The target is a DUF6673 domain-containing protein from Clostridium, or possibly one domain of it. The site is mostly helical, with adjoining loops, and mixes nonpolar and charged side chains.

Target sequence: MNINGISLRLDISNNNDLNRYKEALNRLQEGIEDVKNSDVIFKYKTAFYSIIICKFFNELFEEDTDKQLFGDKPYYDRCLNALKQLQNEVIIQKKKLRGLMIKFPNKNK

The binder is a 119-residue nanobody that starts as: QVQLVESGGGMVQPGGSLRLSCAASGFTFKKYAFSWVRRAPGKGPEWVSYISDGSSGTLYADSVKGRFTISRDNAKNTLYLQMNSLKPEDTALYYCARITGFLPSTSYWGQGTQVTVSS

Structure prediction before any mutation:
Amino acid sequence: MNINGISLRLDISNNNDLNRYKEALNRLQEGIEDVKNSDVIFKYKTAFYSIIICKFFNELFEEDTDKQLFGDKPYYDRCLNALKQLQNEVIIQKKKLRGLMIKFPNKNK
Amino acid sequence: QVQLVESGGGMVQPGGSLRLSCAASGFTFKKYAFSWVRRAPGKGPEWVSYISDGSSGTLYADSVKGRFTISRDNAKNTLYLQMNSLKPEDTALYYCARITGFLPSTSYWGQGTQVTVSS
């Protein structure tokens, strides 16, 4: 997939890629909940959401992926947009896998 | 054992500068992101700054942007906060926090170093 001009590889039909994605997504969800509940950073939550999204991309892909995607400007809107693009790609891949299963009937037929 | 030891605080006049250090031990320093958090007298904790584990990103609270600079030296296992153009409002106990997972509020914290800005 291409996000912000950067080519990123994720294939959820591969078990290792799928597990890496699921684990990174779980850690992202935990981070979002911790930020929502924190009184330490209450007026800077969007800055910490940006940090969490940056760490998500670096864990899922390679170290410094956030630098390639966002440069020196990892603003919340840019980070969130990149995350939405990735999630949409995962949705597209899931639909393709379901479509292939529909096209290939049970082999006992 | 995880340890974070802040130092470099003191008393300065408004407009002055200080450099805080946070010496870390008991863990692989370069694998973690860090924040500076401060607690002013009679107030709750306030996040100040963040640096990523890859040195690819830094973030600052609006109240310190342009005056404070966070940095790290992975070879020395040390986190820094350069504080310039200090104001009385910057008076606080400053803590470094190792970020566990994605969040500073559940992280290991040092004992703090006092910064006092007054004439």

Numbering runs sequentially along each chain and follows no antibody scheme. All structures and binding outcomes here come from computed models of the complex, and none is measured. Each step is compared with the reference, meaning the best design so far.

## Step 1

Q: What is the expected binding outcome of S35R, S56G and S105G together?

A: Likely impaired relative to the reference. In the starting binder, S35 in CDR1 has no stable contact, S56 in CDR2 grazes target K67, and S105 in CDR3 grazes target S38. The variant cannot be placed reliably, and these faint contacts do not explain why.

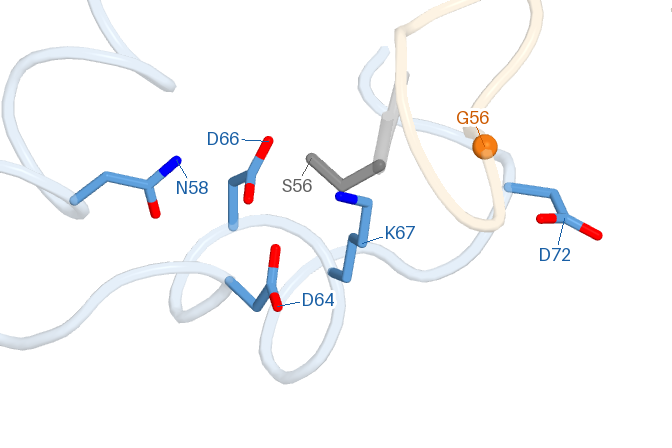
S56G is shown near target D64, D66 and K67, with the old side chain gray, the new orange and target residues blue, as in all close-ups. The close-ups each come from a single predicted structure, whose polar contacts are dashed; the description keeps to bonds found in a majority of the models.

## Step 2

Q: Is F102E predicted to improve on the reference?

A: No, it is a predicted setback. F102 in CDR3 lies against target R27, L28, G31, I52 and K55, whereas the glutamate variant has no dependable pose. Despite the nearby positive charges, this patch seems to need a nonpolar partner.

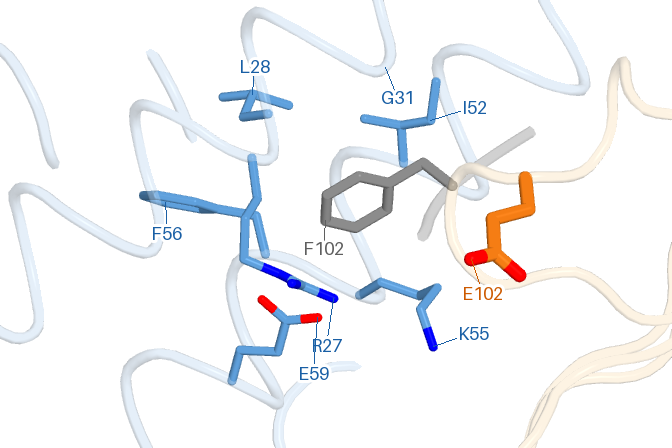
F102E is laid onto the earlier pose, beside target R27, L28, I52 and K55.

## Step 3

Q: What are D53W, L59I and G101W likely to do to binding?

A: Likely diminish it. Binder D53 and G101 only brush target K55, while L59 in CDR2 rests on target A47 and I51. The variant's placement is uncertain. The tryptophans may crowd the lysine, but no mutation is isolated here.

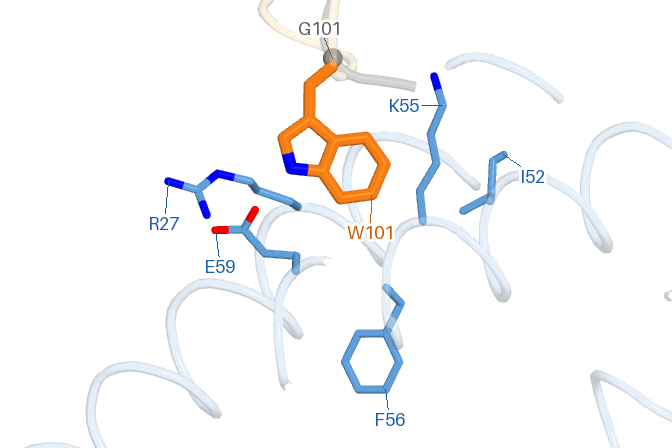
G101W is shown with target R27, I52, K55, F56 and E59.

## Step 4

Q: How is L59G expected to bind relative to the reference?

A: Likely less well. Glycine removes the side chain covering target A47 and I51, and no trustworthy pose remains. The leucine probably helps anchor CDR2 on this nonpolar stretch of helix.

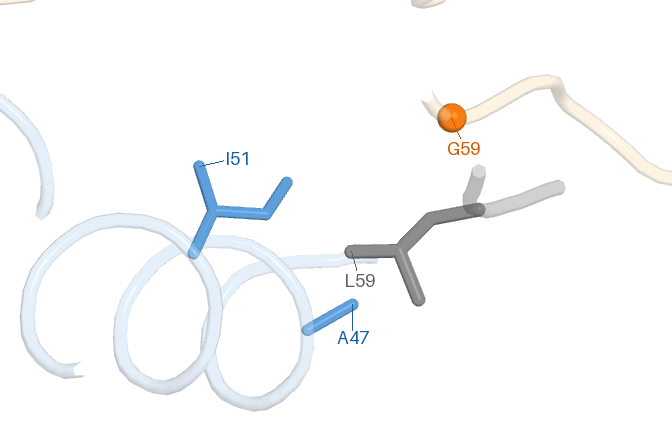
L59G is shown with target A47 and I51.

## Step 5

Q: Is G57Y predicted to be an improvement?

A: Yes, a predicted improvement. G57 in CDR2 has no lasting contact, but tyrosine reaches target C54, D66 and P74 and hydrogen-bonds to D66. Binder L59 also gains target F48. A ring with a polar tip appears to suit this mixed surface. G57Y is carried forward.

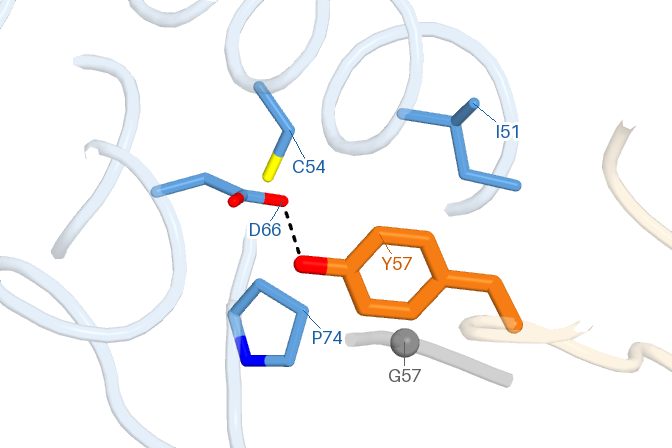
G57Y is shown with target I51, C54, D66 and P74.

## Step 6

Q: What are Y50T, G101L and S105M likely to do to binding?

A: Likely weaken it. Y50 in CDR2 sits against target F48 and I51, while binder G101 and S105 make no consistent contact. The variant finds no convincing pose. Loss of the ring is a plausible cause, though the CDR3 mutations may contribute.

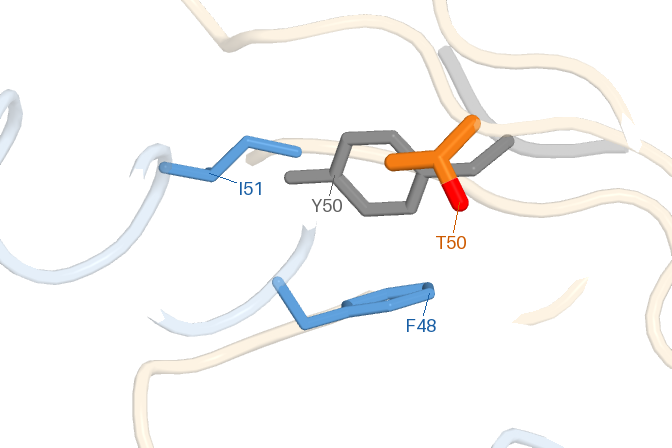
Y50T is shown with target F48 and I51.

## Step 7

Q: What binding outcome is expected from F102Y?

A: Likely comparable to the reference, which stays. Phenylalanine contacts target G31, I52 and K55, while tyrosine contacts R27 and G31. The added hydroxyl seems to shift the ring's partners without a net benefit.

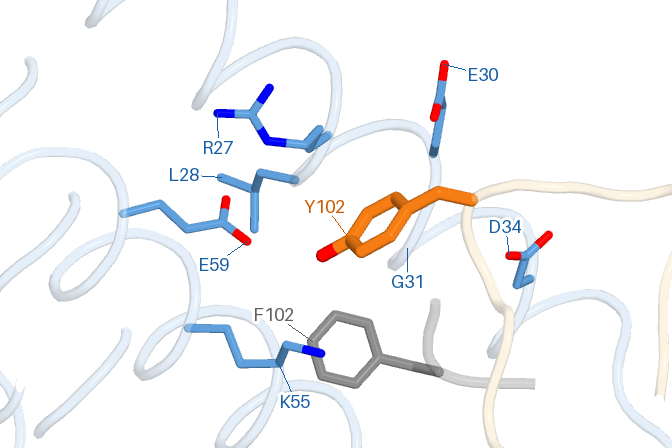
F102Y is shown near target R27, G31 and K55, with the old binder laid onto the new pose.

## Step 8

Q: Does L59Y improve predicted binding?

A: No, the prediction worsens. Leucine touches target A47, F48 and I51, but tyrosine keeps only I51. Binder L103 gains target I41 and F48, apparently without compensating. Branched leucine may fit this helix better than a long, flat ring.

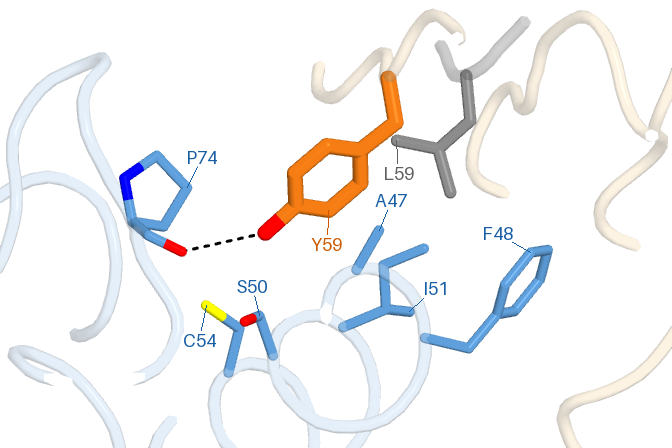
L59Y is shown with target A47, F48 and I51.

## Step 9

Q: What are Y57R, L59F and F102L likely to do to binding?

A: Likely nothing, so the reference stands. Binder R57 replaces tyrosine's hydrogen bond to target D66 with a salt bridge, keeps P74 and bonds to the backbone of G71 and D72. However, it loses target C54 and lies against the like-charged K67. Binder F59 retains only target I51, L102 keeps phenylalanine's partners, and L103 gains target F48. Gains and losses may cancel.

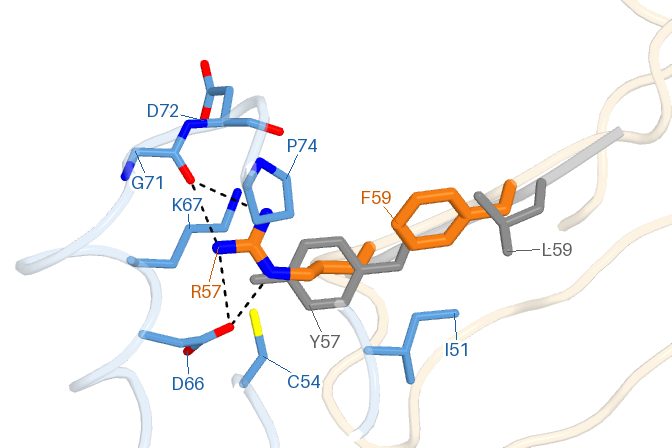
Y57R and L59F are shown with target I51, D66, K67, G71, D72 and P74.

## Step 10

Q: What is the expected binding outcome of A33D with L103G?

A: Likely improved. A33 in CDR1 has no steady partner, whereas aspartate forms a salt bridge with target K55. Binder L103 leans on target D34, while glycine only skims G31, D34 and I52. Neighbouring binder F102 trades target G31 for L28, F56 and E59. Charge pairing and extra room for the ring could both help, but their effects are not separated. Both mutations are kept.

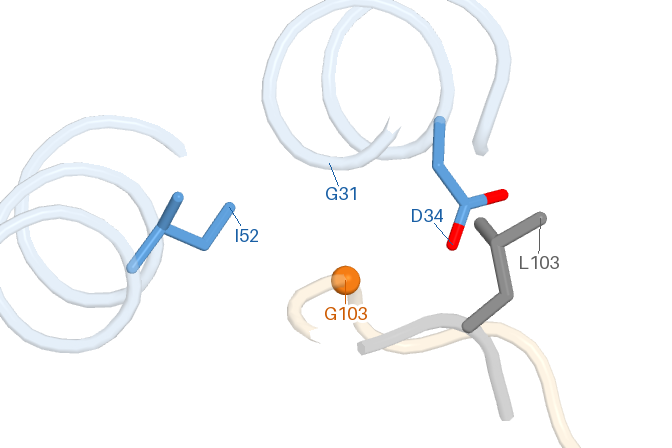
L103G is shown with target G31, D34 and I52, with the old binder laid onto the new pose.

## Step 11

Q: Is L59W with F102E predicted to beat the reference?

A: No, it is predicted to be far worse. Binder L59 covers target A47, F48 and I51, and binder F102 now meets target R27, L28, I52, K55, F56 and E59. The variant cannot be positioned with confidence. Bulk at one patch and charge at the other may disrupt both.

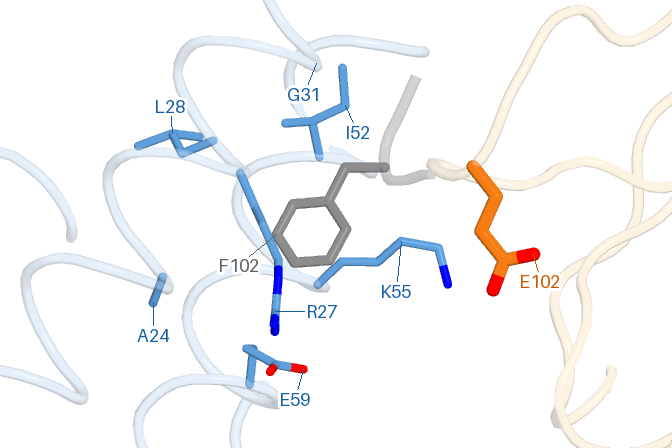
F102E is laid onto the earlier pose, near target R27, L28, I52, K55 and E59.

## Step 12

Q: What are D33E and Y50G likely to do to binding?

A: Likely diminish it greatly. Binder E33 keeps the salt bridge to target K55 and adds packing against I51 and K55, but G50 loses tyrosine's hold on target F48 and I51. The pose shifts: binder S56 and Y57 lose hydrogen bonds to target K67 and D66 respectively, and binder F102 exchanges target R27 for V40. The missing ring may be responsible, though the longer acid could also displace the binder.

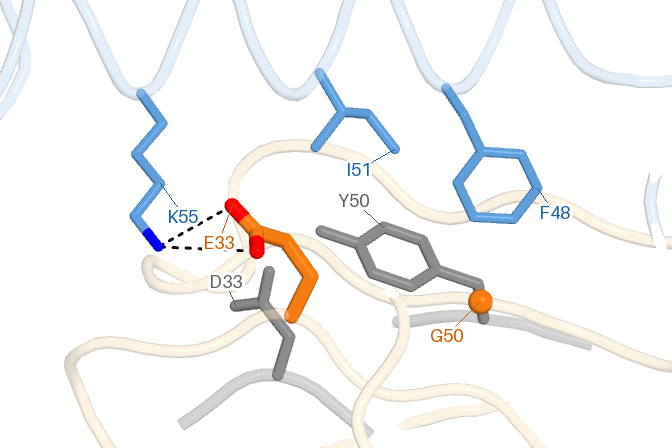
D33E and Y50G are shown with target F48, I51 and K55.

## Step 13

Q: How is F102W expected to bind relative to the reference?

A: Likely better. Both rings contact target R27, L28, I52, K55, F56 and E59, so new partners do not explain the gain. The larger indole may fill the same space more completely. F102W joins the reference.

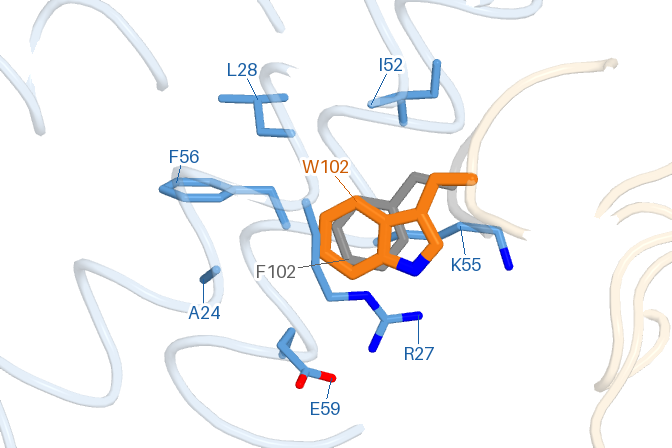
F102W is shown with target R27, L28, I52, K55, F56 and E59.

## Step 14

Q: Is Y50V with P104Q a predicted improvement?

A: No, a predicted decline. Binder V50 keeps target F48 but loses I51. In CDR3, P104 contacts target D34, V35, I41 and F48. Glutamine gains a backbone hydrogen bond to D34 but retains packing only with I41 and F48. Reduced nonpolar coverage at either position could account for the result.

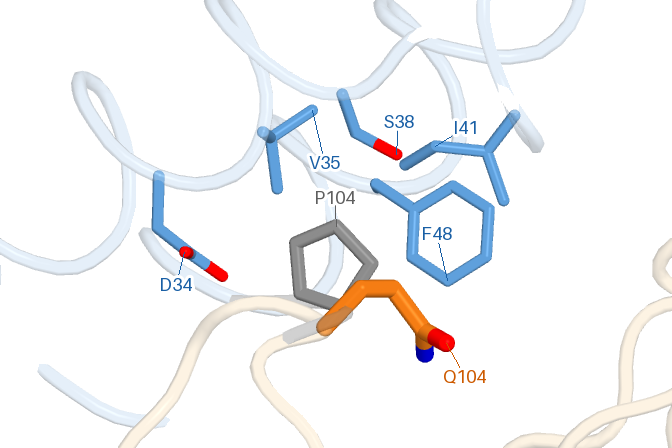
P104Q is shown with target D34, V35, S38, I41 and F48.

## Step 15

Q: What are S52T, P104W and T106A likely to do to binding?

A: Likely enhance it. Compared with proline, binder W104 gives up target V35, keeps D34, I41 and F48, and reaches loop residues S38 and V40. It also forms a hydrogen bond to S38 and a backbone one to D34. Binder T52 merely brushes target I51 and K55, and position 106 remains unengaged. Binder W47 loses target V40, and binder D53 loses a salt bridge to target K55. The contacts suggest a role for tryptophan, but it is not tested alone. All three mutations are carried forward.

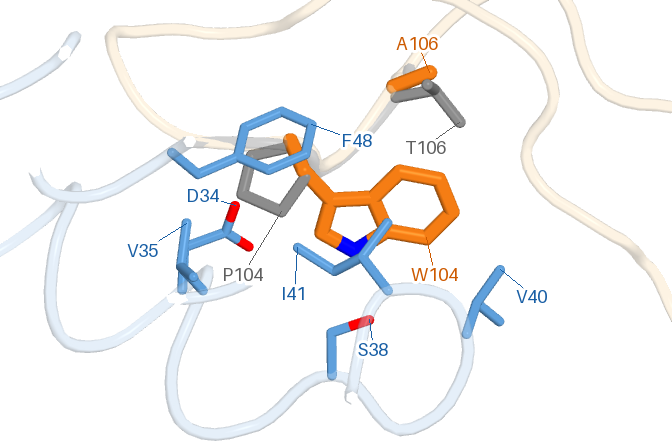
P104W and T106A are shown with target D34, S38, V40, I41 and F48.

## Step 16

Q: What binding outcome is expected from D33S, S56P and G103L?

A: Likely severely impaired. At binder position 33, the salt bridge to target K55 becomes a hydrogen bond. Binder G103 lightly touches target G31, D34, V35, F48 and I52, whereas leucine makes no stable contact, and binder W104 loses its packing against target S38. Binder P56 gains a backbone hydrogen bond to target K67, and binder T52, D53 and S55 engage target I51, K55 and D64 respectively. Losing the acid or disturbing CDR3 may outweigh those gains.

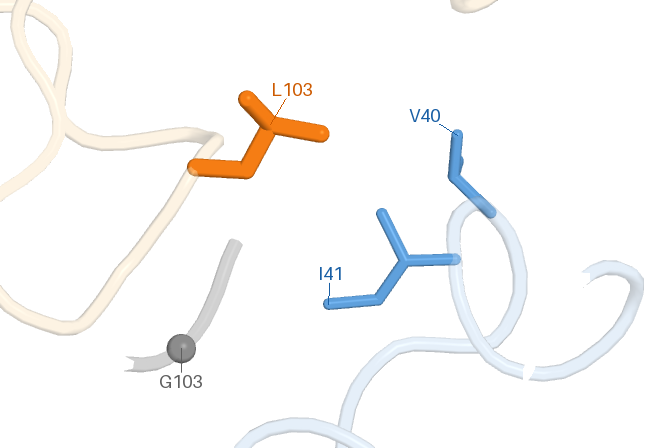
G103L is shown with target V40 and I41, with the old binder laid onto the new pose.

## Step 17

Q: Are Y50I, W102M and S105V predicted to improve on the reference?

A: No, they bring a large predicted loss. Binder I50 keeps target F48 but not I51, while M102 retains tryptophan's partners with a slimmer side chain. Binder V105 replaces serine's hydrogen bonds to target D34 with simple packing, and W104 loses its backbone bond there too. Binder D53 regains its salt bridge to target K55. Thinner packing and lost hydrogen bonds may share responsibility.

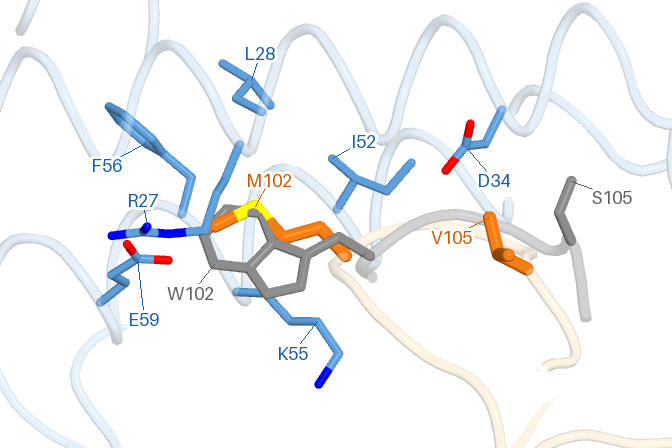
W102M and S105V are shown with target L28, D34, I52, K55 and F56.

## What the predictions favor

The best design comes from step 15 and carries A33D, S52T, G57Y, F102W, L103G, P104W and T106A. Its modelled interface is confident, and it is predicted to bind far better than the start.

Final sequence: QVQLVESGGGMVQPGGSLRLSCAASGFTFKKYDFSWVRRAPGKGPEWVSYITDGSSYTLYADSVKGRFTISRDNAKNTLYLQMNSLKPEDTALYYCARITGWGWSASYWGQGTQVTVSS

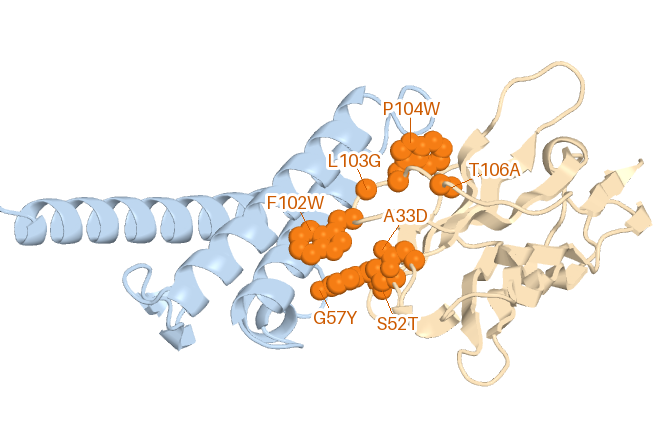
The final complex is shown with the target pale blue, the binder pale orange and side chains that differ from the start as orange spheres.

The predictions favor covering target A47, F48 and I51 with binder Y50 and L59, supported by framework W47, A61 and D62 around target Y44. Glycine and tyrosine each do worse at position 59. Every variant that shrinks Y50 also does worse, although each carries other mutations.

Around this core, the models favor large aromatic side chains on the binder: tryptophan at 102 against target L28, I52 and F56, and tyrosine at 57 reaching target D66 and P74. Single mutations support both choices. Evidence from combined mutations favors tryptophan at 104 beside the target's S38 to I41 loop, glycine at 103, aspartate at 33 opposite target K55, and serine at 105 bonding to target D34.

The main things to avoid are an acid at binder position 102, a stripped-down side chain at 50 or 59 and, more tentatively, bulk at 103.